The starting design was a 93-residue minibinder that laid its second and third helices against the ribonuclease P protein component of Oceanidesulfovibrio.

Target sequence: MLNLSQGLRIRKRPEYLVCYEEGRRFASRSFMVFARVCPCDEPGFRFGMAVSKKVGSAVRRNRVKRLIREFFRLRQVGIREGVAKLSAVAGAPVCLEFVCVVKRSARPESMDLAVVDEELWPVVNKVVKTMGKRLGGDPAHRDVQGARRNQPSGN

Starting binder sequence: MSSREKLERALELLKEIREEDLSDDEKERKLDEVLDLLDEVRDEFERKHPIKTPSQAAVEAKFGKLFSMYAMNGLDADVDEMERNVRFILERI

Structure prediction before any mutation:
């Protein structure tokens, strides 16, 4: 099993907000996953977790967080393969960012890694497919040009 | 369903959440449906407007605001503010 790099975690609140506001939402029974593609120096992915106190006790919340981290650790090679496909479609290195929001309806006490993998792996695959279609159509030119508007030249 | 009909349905769901005595599970299901409808309208809006005027950029930002409100607040999201943002989109599509 592969170790999970420390740099894969999204840590800062503004990075969470960008993912919520600019990303795309994907849902399963227990999770809302916000995902975005962004340019980066080398292909990769990062992930964050949001677990409301309404999900349960600190022990239960930490259990869900641990299971999500384990999911990303075990699937990281497959996720990087998806990122490589997206980078190829984009013609430039891109990164995937995921924020997993744990829904109130989650049942932490009945979750194990198999349950989390069964829910999240199809979501990751749908993220890669959806982002690939967006990049392959028009999104790559729009995203790369950012401001699709004429850049002002100084007079 | 057209994007207008989806937004009108979303407004109806938000009204039910505000006015009816709903369990938390019922509120969550209705909010999930609101977000699903908003996802579909956002997708159509982006297909129709790959290059956006400033007015259309303001509409796009409201989708992000709505998703962020629910992601951050869950069932505590301000339904009145959500309704105002959905109406903003409805009036400009």
């Amino acid at each position: 099993m592969l170790n999970l790099s420390q740099g894969l975690r999204i840590r800062k609140r503004p990075e969470y907000l960008v993912c919520y506001e600019e990303g795309r939402r994907f849902a399963s029974r227990s999770f809302m996953v916000f995902a975005r593609v962004c340019p980066c120096d080398e292909p990769g992915f990062r992930f964050g977790m949001a677990v409301s106190k309404k999900v349960g006790s600190a022990v239960r919340r930490n259990r869900v967080k641990r299971l999500i981290r384990e999911f990303f650790r075990l699937r990281q090679v497959g996720i990087r393969e998806g990122v490589a496909k997206l980078s190829a479609v984009a013609g430039a290195p891109v990164c995937l960012e995921f924020v997993c929001v744990v829904k109130r309806s989650a049942r932490p006490e009945s979750m194990d890694l198999a349950v989390v993998d069964e829910e999240l792996w199809p979501v990751v695959n749908k993220v890669v497919k959806t982002m690939g279609k967006r990049l392959g159509g028009d999104p790559a030119h729009r995203d790369v040009q950012g401001a699709r508007r004429n850049q002002p030249s100084g007079n | 369903m057209s994007s207008r009909e989806k937004l009108e349905r979303a407004l109806e769901l938000l009204k039910e959440i505000r006015e009816e005595d709903l369990s938390d599970d019922e509120k969550e299901r209705k909010l999930d449906e609101v977000l699903d409808l908003l996802d579909e309208v956002r997708d159509e809006f982006e297909r129709k407007h790959p290059i956006k005027t400033p007015s259309q950029a303001a509409v796009e930002a409201k989708f992000g605001k709505l998703f962020s409100m629910y992601a951050m607040n869950g069932l505590d999201a301000d339904v009145d503010e959500m309704e105002r943002n959905v109406r903003f989109i409805l009036e400009r599509i």

All structures and binding outcomes here were predicted computationally, and none was measured experimentally.

The binder's second helix presented acidic side chains to a basic surface. Its Asp25, Asp32 and Glu46 formed salt bridges with target Arg104, Lys103 and Arg24, respectively, while its Asp36 and Asp39 shared target Arg25. Binder Glu28 and Arg42 hydrogen-bonded to the target backbone. The third helix offered a more hydrophobic face, setting Phe67, Tyr70, Ala71 and Met72 against a patch formed by target Leu17, Tyr20, Met32 and Phe34. In the following loop, binder Asp76 paired with target Lys54.

Each variant was made from, and compared with, the best design so far, called the template. All substitutions were in the binder.

The first variant combined p.Glu46Asn and p.Tyr70Glu, and computed binding went down. Binder Asn46 gave up the salt bridges to target Arg24 and Arg134. Binder Glu70 stayed against target Met32 and paired with Arg25, but the pose shifted and contacts with target Arg104 were lost. The new charge pair apparently could not repay these losses.

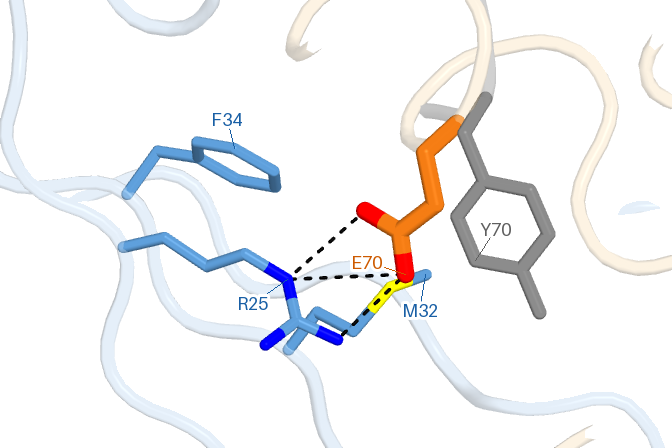
Substitution p.Tyr70Glu near target Arg25, Met32 and Phe34, with the old side chain gray, the new one orange and target residues blue. Only one of the repeated predictions is pictured each time, with dashes for its possible hydrogen bonds; the text goes by what most predictions agree on, which may be fewer bonds.

Pairing p.Ala71Met with p.Leu75Phe gave a large predicted loss. Binder Ala71 had rested on target Tyr20 and Phe34, and methionine reached Met32 and Val101 as well. Binder Phe75 lay against target Lys54 and Arg104, where leucine had only grazed the latter. However, the binder moved, separating its Tyr70 from target Met32 and its Asp76 from target Lys54. The added bulk may have made contacts at the cost of the overall fit.

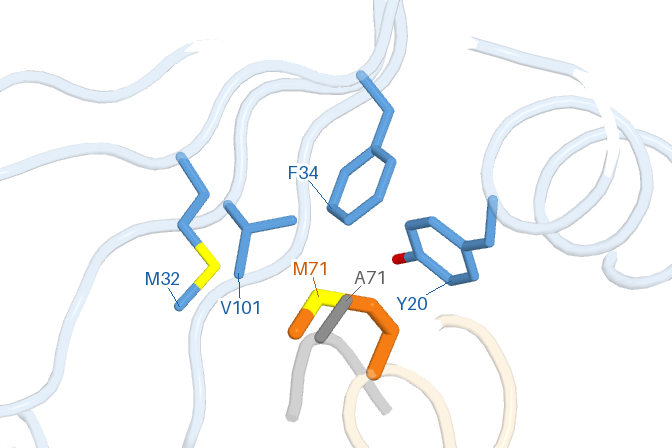
Substitution p.Ala71Met among target Tyr20, Met32, Phe34 and Val101.

The variant with p.Glu28Gln and p.Asp76Trp was expected to be a weaker binder. Binder Glu28 had hydrogen-bonded to target Ser105 and the backbone of Arg104, whereas glutamine only brushed that loop. Binder Trp76 leaned on target Lys54 and Arg104 but could not form aspartate's salt bridge. Both substitutions removed negative charge beside basic residues, a plausible source of the decline.

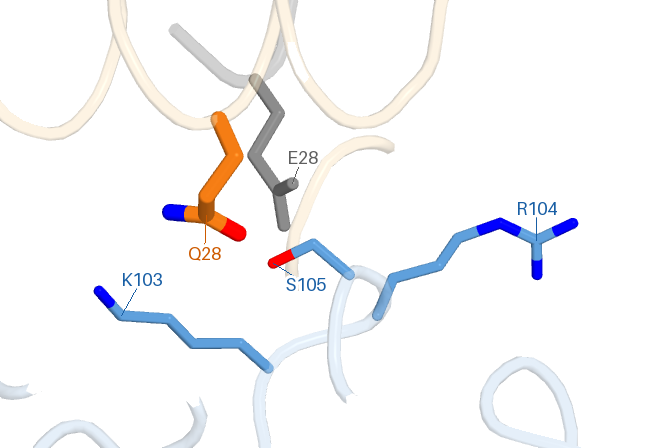
Substitution p.Glu28Gln beside target Lys103, Arg104 and Ser105.

With p.Asp39Thr and p.Arg42Val, the modelled interface deteriorated sharply. In the template, binder Asp39 paired with target Arg25, and binder Arg42 hydrogen-bonded to the backbone of target Glu21 and Gly23. The variant could not be placed reliably, so its contacts were unknown. Short, beta-branched side chains would be poor replacements for these polar links, and they also tend to disfavor helices.

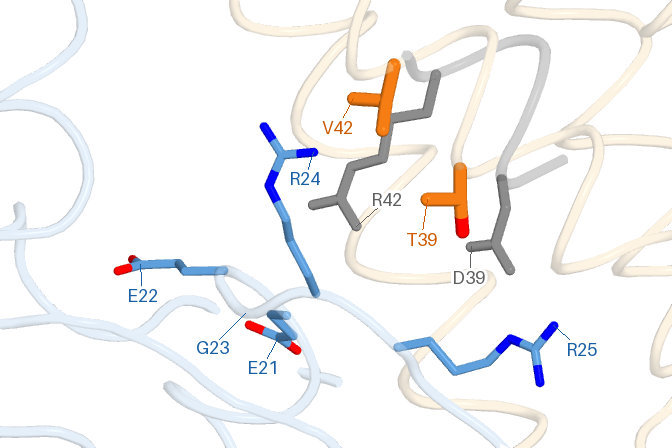
Substitutions p.Arg42Val and p.Asp39Thr along the target stretch from Glu21 to Arg25.

Next came p.Glu28Ser and p.Leu35Gln, for which computed binding went down steeply. Binder Gln35 lay against target Arg25 much as leucine had. Binder Ser28, though, lost the hydrogen bonds to target Arg104 and Ser105. Together with the earlier glutamine, this suggested that polarity alone was insufficient at position 28, although neither substitution was tested by itself.

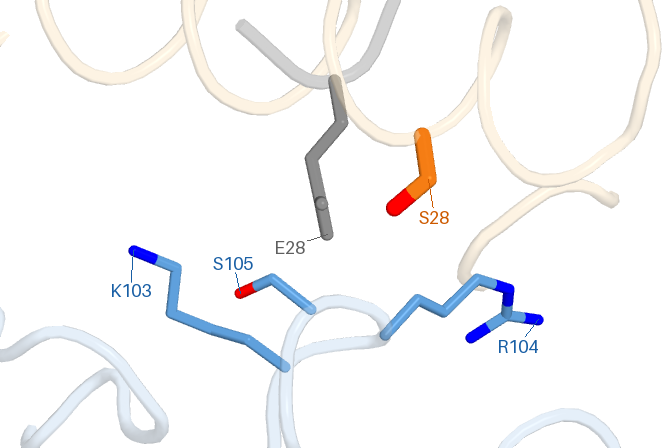
Substitution p.Glu28Ser with target Lys103, Arg104 and Ser105.

Combining p.Asp39Glu, p.Phe67Met and p.Met72Glu produced a predicted gain. Binder Glu72 preserved methionine's packing against target Leu17 and Tyr20 and added a salt bridge to Arg13. Glutamate can serve both roles because its charge sits at the end of a short hydrocarbon stem. Binder Glu39 switched from target Arg25 to Arg24, while binder Met67 only skimmed target Arg25 and Phe34, on which the ring had rested. The added charge pair may have outweighed the looser packing, and all three substitutions entered the template.

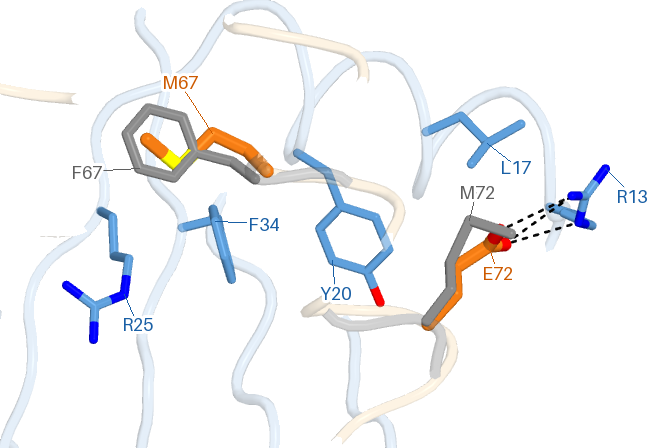
Substitutions p.Met72Glu and p.Phe67Met with target Arg13, Leu17, Tyr20, Arg25 and Phe34.

A variant carrying p.Gly64Met and p.Glu72Tyr was expected to be a much weaker binder. No dependable pose emerged. Binder Gly64 had sat just within reach of target Tyr20 and Glu21, perhaps leaving little room for methionine, and tyrosine at binder position 72 lacked the charge that had paired with target Arg13.

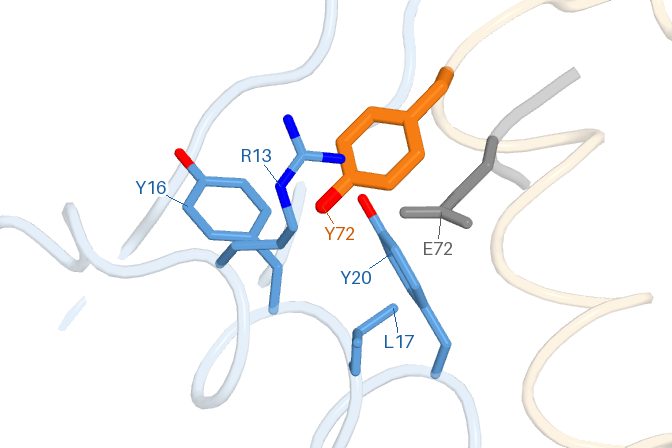
Substitution p.Glu72Tyr near target Arg13, Tyr16, Leu17 and Tyr20.

Substitutions p.Arg42Ile and p.Leu75Glu brought a large predicted loss. Binder Glu75 kept leucine's contact with target Arg104 and formed salt bridges to it and to Lys54. Binder Ile42, however, lost the hydrogen bond to the backbone of target Glu21, and binder Glu28 lost one to target Ser105. New salt bridges in the loop seemingly could not compensate for a loosened second helix.

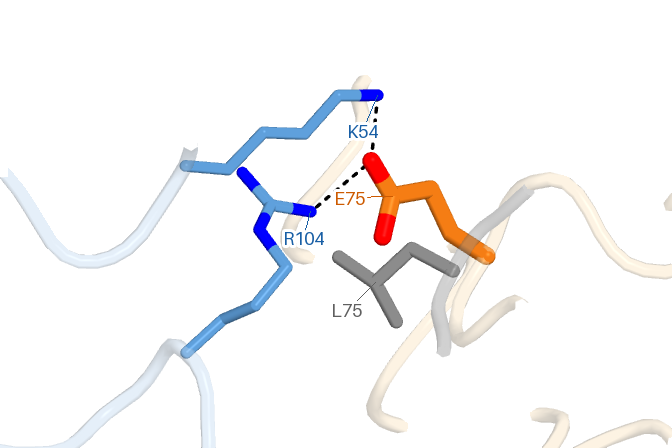
Substitution p.Leu75Glu beside target Lys54 and Arg104.

When p.Glu39Gly was joined with p.Arg42Pro, the modelled interface deteriorated severely. Neither new residue held a lasting contact, so the salt bridge to target Arg24 and the hydrogen bond to target Glu21 both vanished. The helix itself may also have suffered, since glycine is flexible and proline lacks the backbone amide hydrogen that a helix uses.

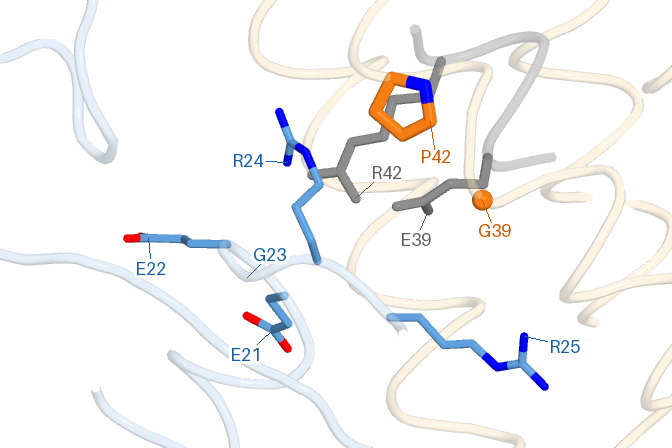
Substitutions p.Glu39Gly and p.Arg42Pro opposite target residues Glu21 through Arg25.

With p.Asp32Glu and p.Ser68Arg, computed binding went up. Binder Ser68 had touched target Tyr20 and Glu21; arginine extended that packing to Leu17 and formed a salt bridge with Glu21, despite the like charge of target Arg13 nearby. It appeared to exploit an acidic spot on a mostly basic surface. Binder Glu32 retained the pairing with target Lys103 and traded a salt bridge to Arg25 for a backbone hydrogen bond. Both substitutions were carried forward.

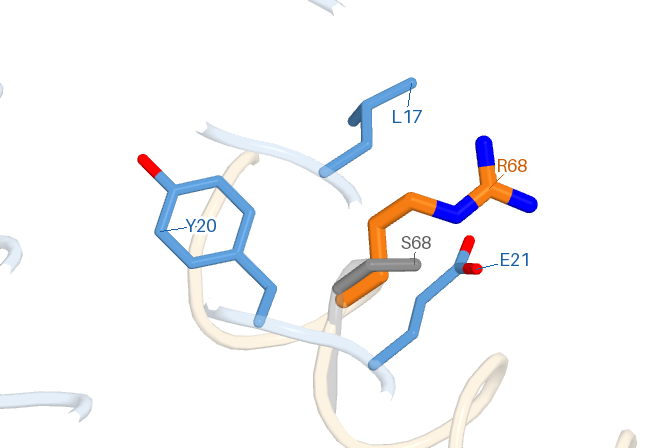
Substitution p.Ser68Arg against target Leu17, Tyr20 and Glu21.

The combination of p.Arg68Leu, p.Leu75Gly and p.Asp76Gln led to a large predicted loss. Binder Leu68 covered the same residues as arginine but could not pair with target Glu21. In the binder loop, Gly75 lost the packing against target Arg104, and Gln76 lost salt bridges to target Lys54 and Arg104. Missing charge pairs were a likely cause, possibly compounded by a more flexible loop.

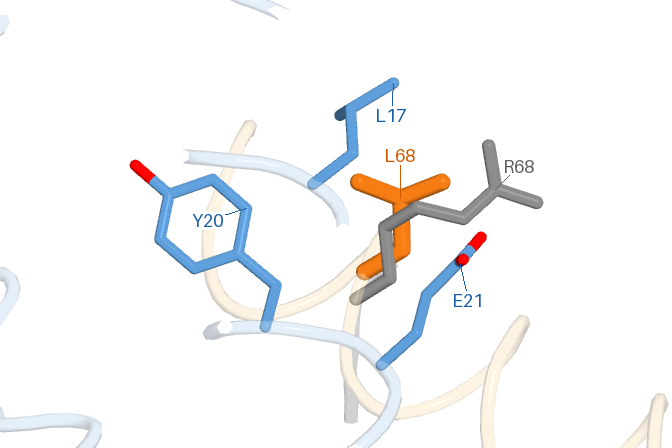
Substitution p.Arg68Leu with target Leu17, Tyr20 and Glu21.

After p.Leu31Tyr and p.Ala77Val, the modelled interface improved, and this variant became the template. Neither position held a consistent contact with the target before or after. Elsewhere, binder Glu28 regained a hydrogen bond to the backbone of target Arg104 that the previous template lacked, while binder Glu32 lost its bond to target Arg25. The contacts did not clearly explain the gain, which may have arisen within the binder's own fold.

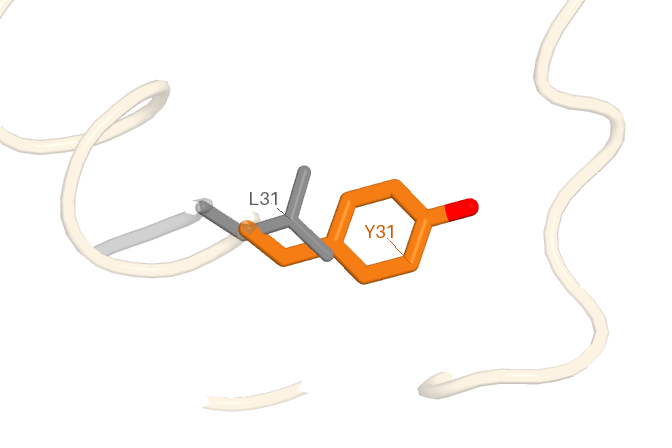
Substitution p.Leu31Tyr, with no target residue near enough to be drawn.

Introducing p.Asp25Leu and p.Leu75Glu left computed binding about the same, and the template was kept. Binder Asp25 had only grazed the target, whereas leucine settled against target Arg104 and Ser105. Binder Glu75 had less contact with target Arg104 than leucine and formed no salt bridges this time. Its tolerance here hinted that p.Arg42Ile had been the more damaging half of the earlier pair.

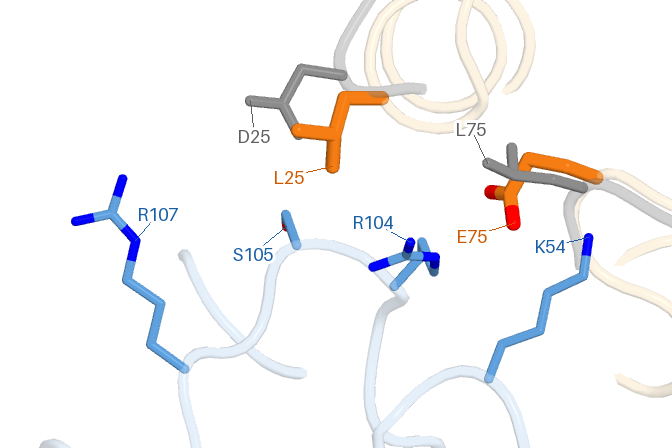
Substitutions p.Asp25Leu and p.Leu75Glu near target Lys54, Arg104, Ser105 and Arg107.

For p.Glu28Thr with p.Glu32Arg, computed binding went down greatly. Binder Glu28 had rested on target Lys103 and hydrogen-bonded to Arg104 and Ser105, and threonine kept none of this. Binder Arg32 put a positive charge beside target Lys103, turning a salt bridge into a probable repulsion. Both substitutions thus removed links to the same target loop.

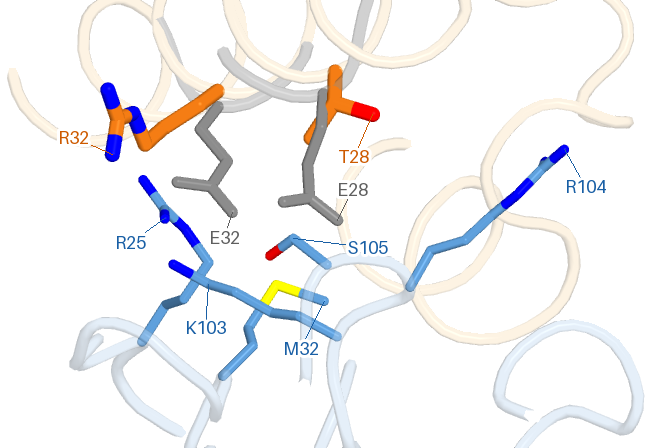
Substitutions p.Glu28Thr and p.Glu32Arg with target Arg25, Met32, Lys103, Arg104 and Ser105.

The variant bearing p.Arg42Tyr, p.Arg68Gln and p.Tyr70Ala was expected to be a far weaker binder. It removed both binder arginines that had held target Glu21, one by its backbone and one by its side chain, along with the ring that lay on target Met32. Its placement was too uncertain to reveal new contacts or to apportion the loss.

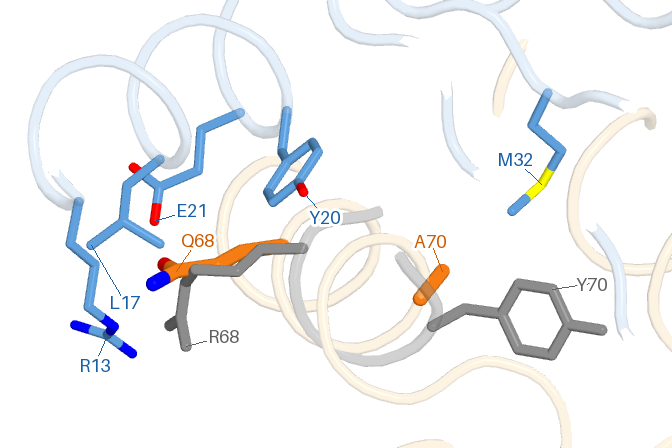
Substitutions p.Arg68Gln and p.Tyr70Ala, laid onto the template's pose, with target Arg13, Leu17, Tyr20, Glu21 and Met32.

Together, p.Leu66Met and p.Ala71Val made little difference to predicted binding, and neither was retained. Binder position 66 had no stable contact with the target in either form. Binder Val71 kept alanine's contacts with target Tyr20 and Phe34 and also reached Val101. This site seemed to accept a modest increase in size without rewarding it.

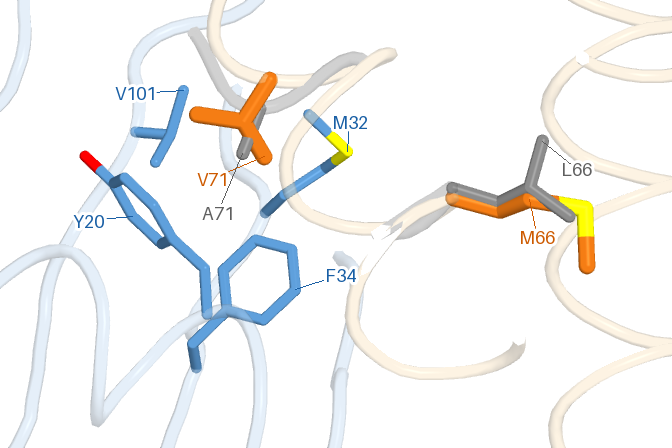
Substitutions p.Ala71Val and p.Leu66Met with target Tyr20, Met32, Phe34 and Val101.

The set p.Glu28Asp, p.Glu32Ile and p.Lys52Gln caused a large predicted loss. Binder Asp28 kept the negative charge but lost the hydrogen bonds to the target loop, suggesting that glutamate's extra methylene supplied necessary reach. Binder Ile32 gave up the salt bridge to target Lys103 for a glancing contact with Met32. Binder position 52 had no regular target partner before or after.

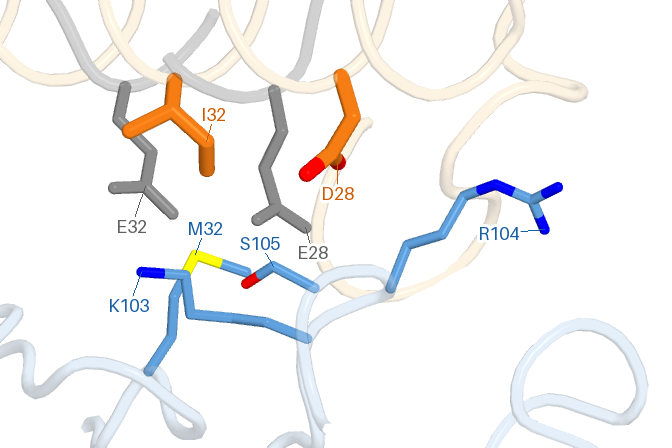
Substitutions p.Glu28Asp and p.Glu32Ile beside target Met32, Lys103, Arg104 and Ser105.

With p.Leu35Lys and p.Glu72Asp, the modelled interface deteriorated drastically. Without a trustworthy pose, the reasons could only be inferred from the template. Lysine would bring positive charge where binder Leu35 had lain against target Arg25, and the shorter binder Asp72 might struggle to reach target Arg13 while still touching Tyr20.

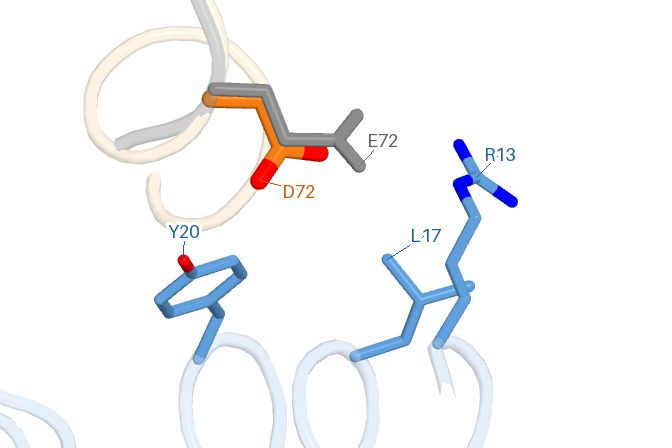
Substitution p.Glu72Asp, laid onto the template's pose, near target Arg13, Leu17 and Tyr20.

The best design overall carried p.Leu31Tyr, p.Asp32Glu, p.Asp39Glu, p.Phe67Met, p.Ser68Arg, p.Met72Glu and p.Ala77Val. Its interface was modelled with confidence, and it was expected to be a much stronger binder than the starting design.

Final binder sequence: MSSREKLERALELLKEIREEDLSDDEKERKYEEVLDLLEEVRDEFERKHPIKTPSQAAVEAKFGKLMRMYAENGLDVDVDEMERNVRFILERI

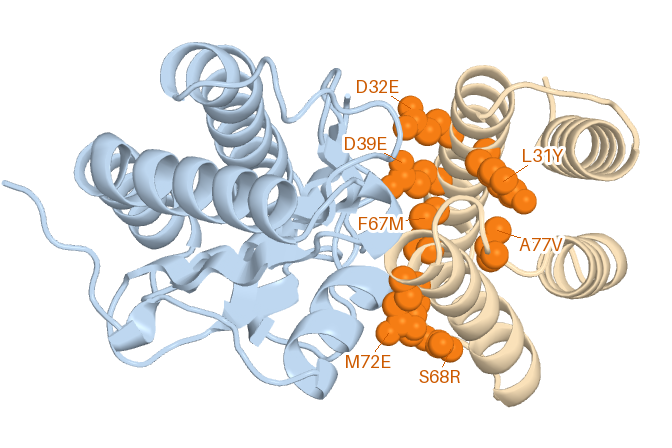
The whole final complex, with the target pale blue, the binder pale orange and side chains that differ from the start as orange spheres.

For this target, the predictions favored an acidic second helix on the binder: Glu28 hydrogen-bonding to target Arg104 and Ser105, Glu32 pairing with target Lys103, and Asp36, Glu39 and Asp43 meeting target Arg24 and Arg25. Binder Leu35 added packing against target Arg25, and binder Arg42 held the backbone of target Glu21. Every variant that replaced binder Glu28 or Arg42 showed a predicted loss, though always alongside other substitutions.

On the third helix, the predictions favored long side chains that both packed and paired charges, with binder Arg68 facing target Glu21 and binder Glu72 facing target Arg13. Binder Tyr70 and a small residue at position 71 covered the hydrophobic patch, while binder Asp76 engaged target Lys54. The disfavored combinations shortened or neutralized the anchoring side chains, placed positive charge at binder position 32 or 35, added considerable bulk at 64 or 71, or put helix breakers at 39 and 42. Extra contacts alone did not ensure a predicted gain, especially when they came at the expense of existing anchors.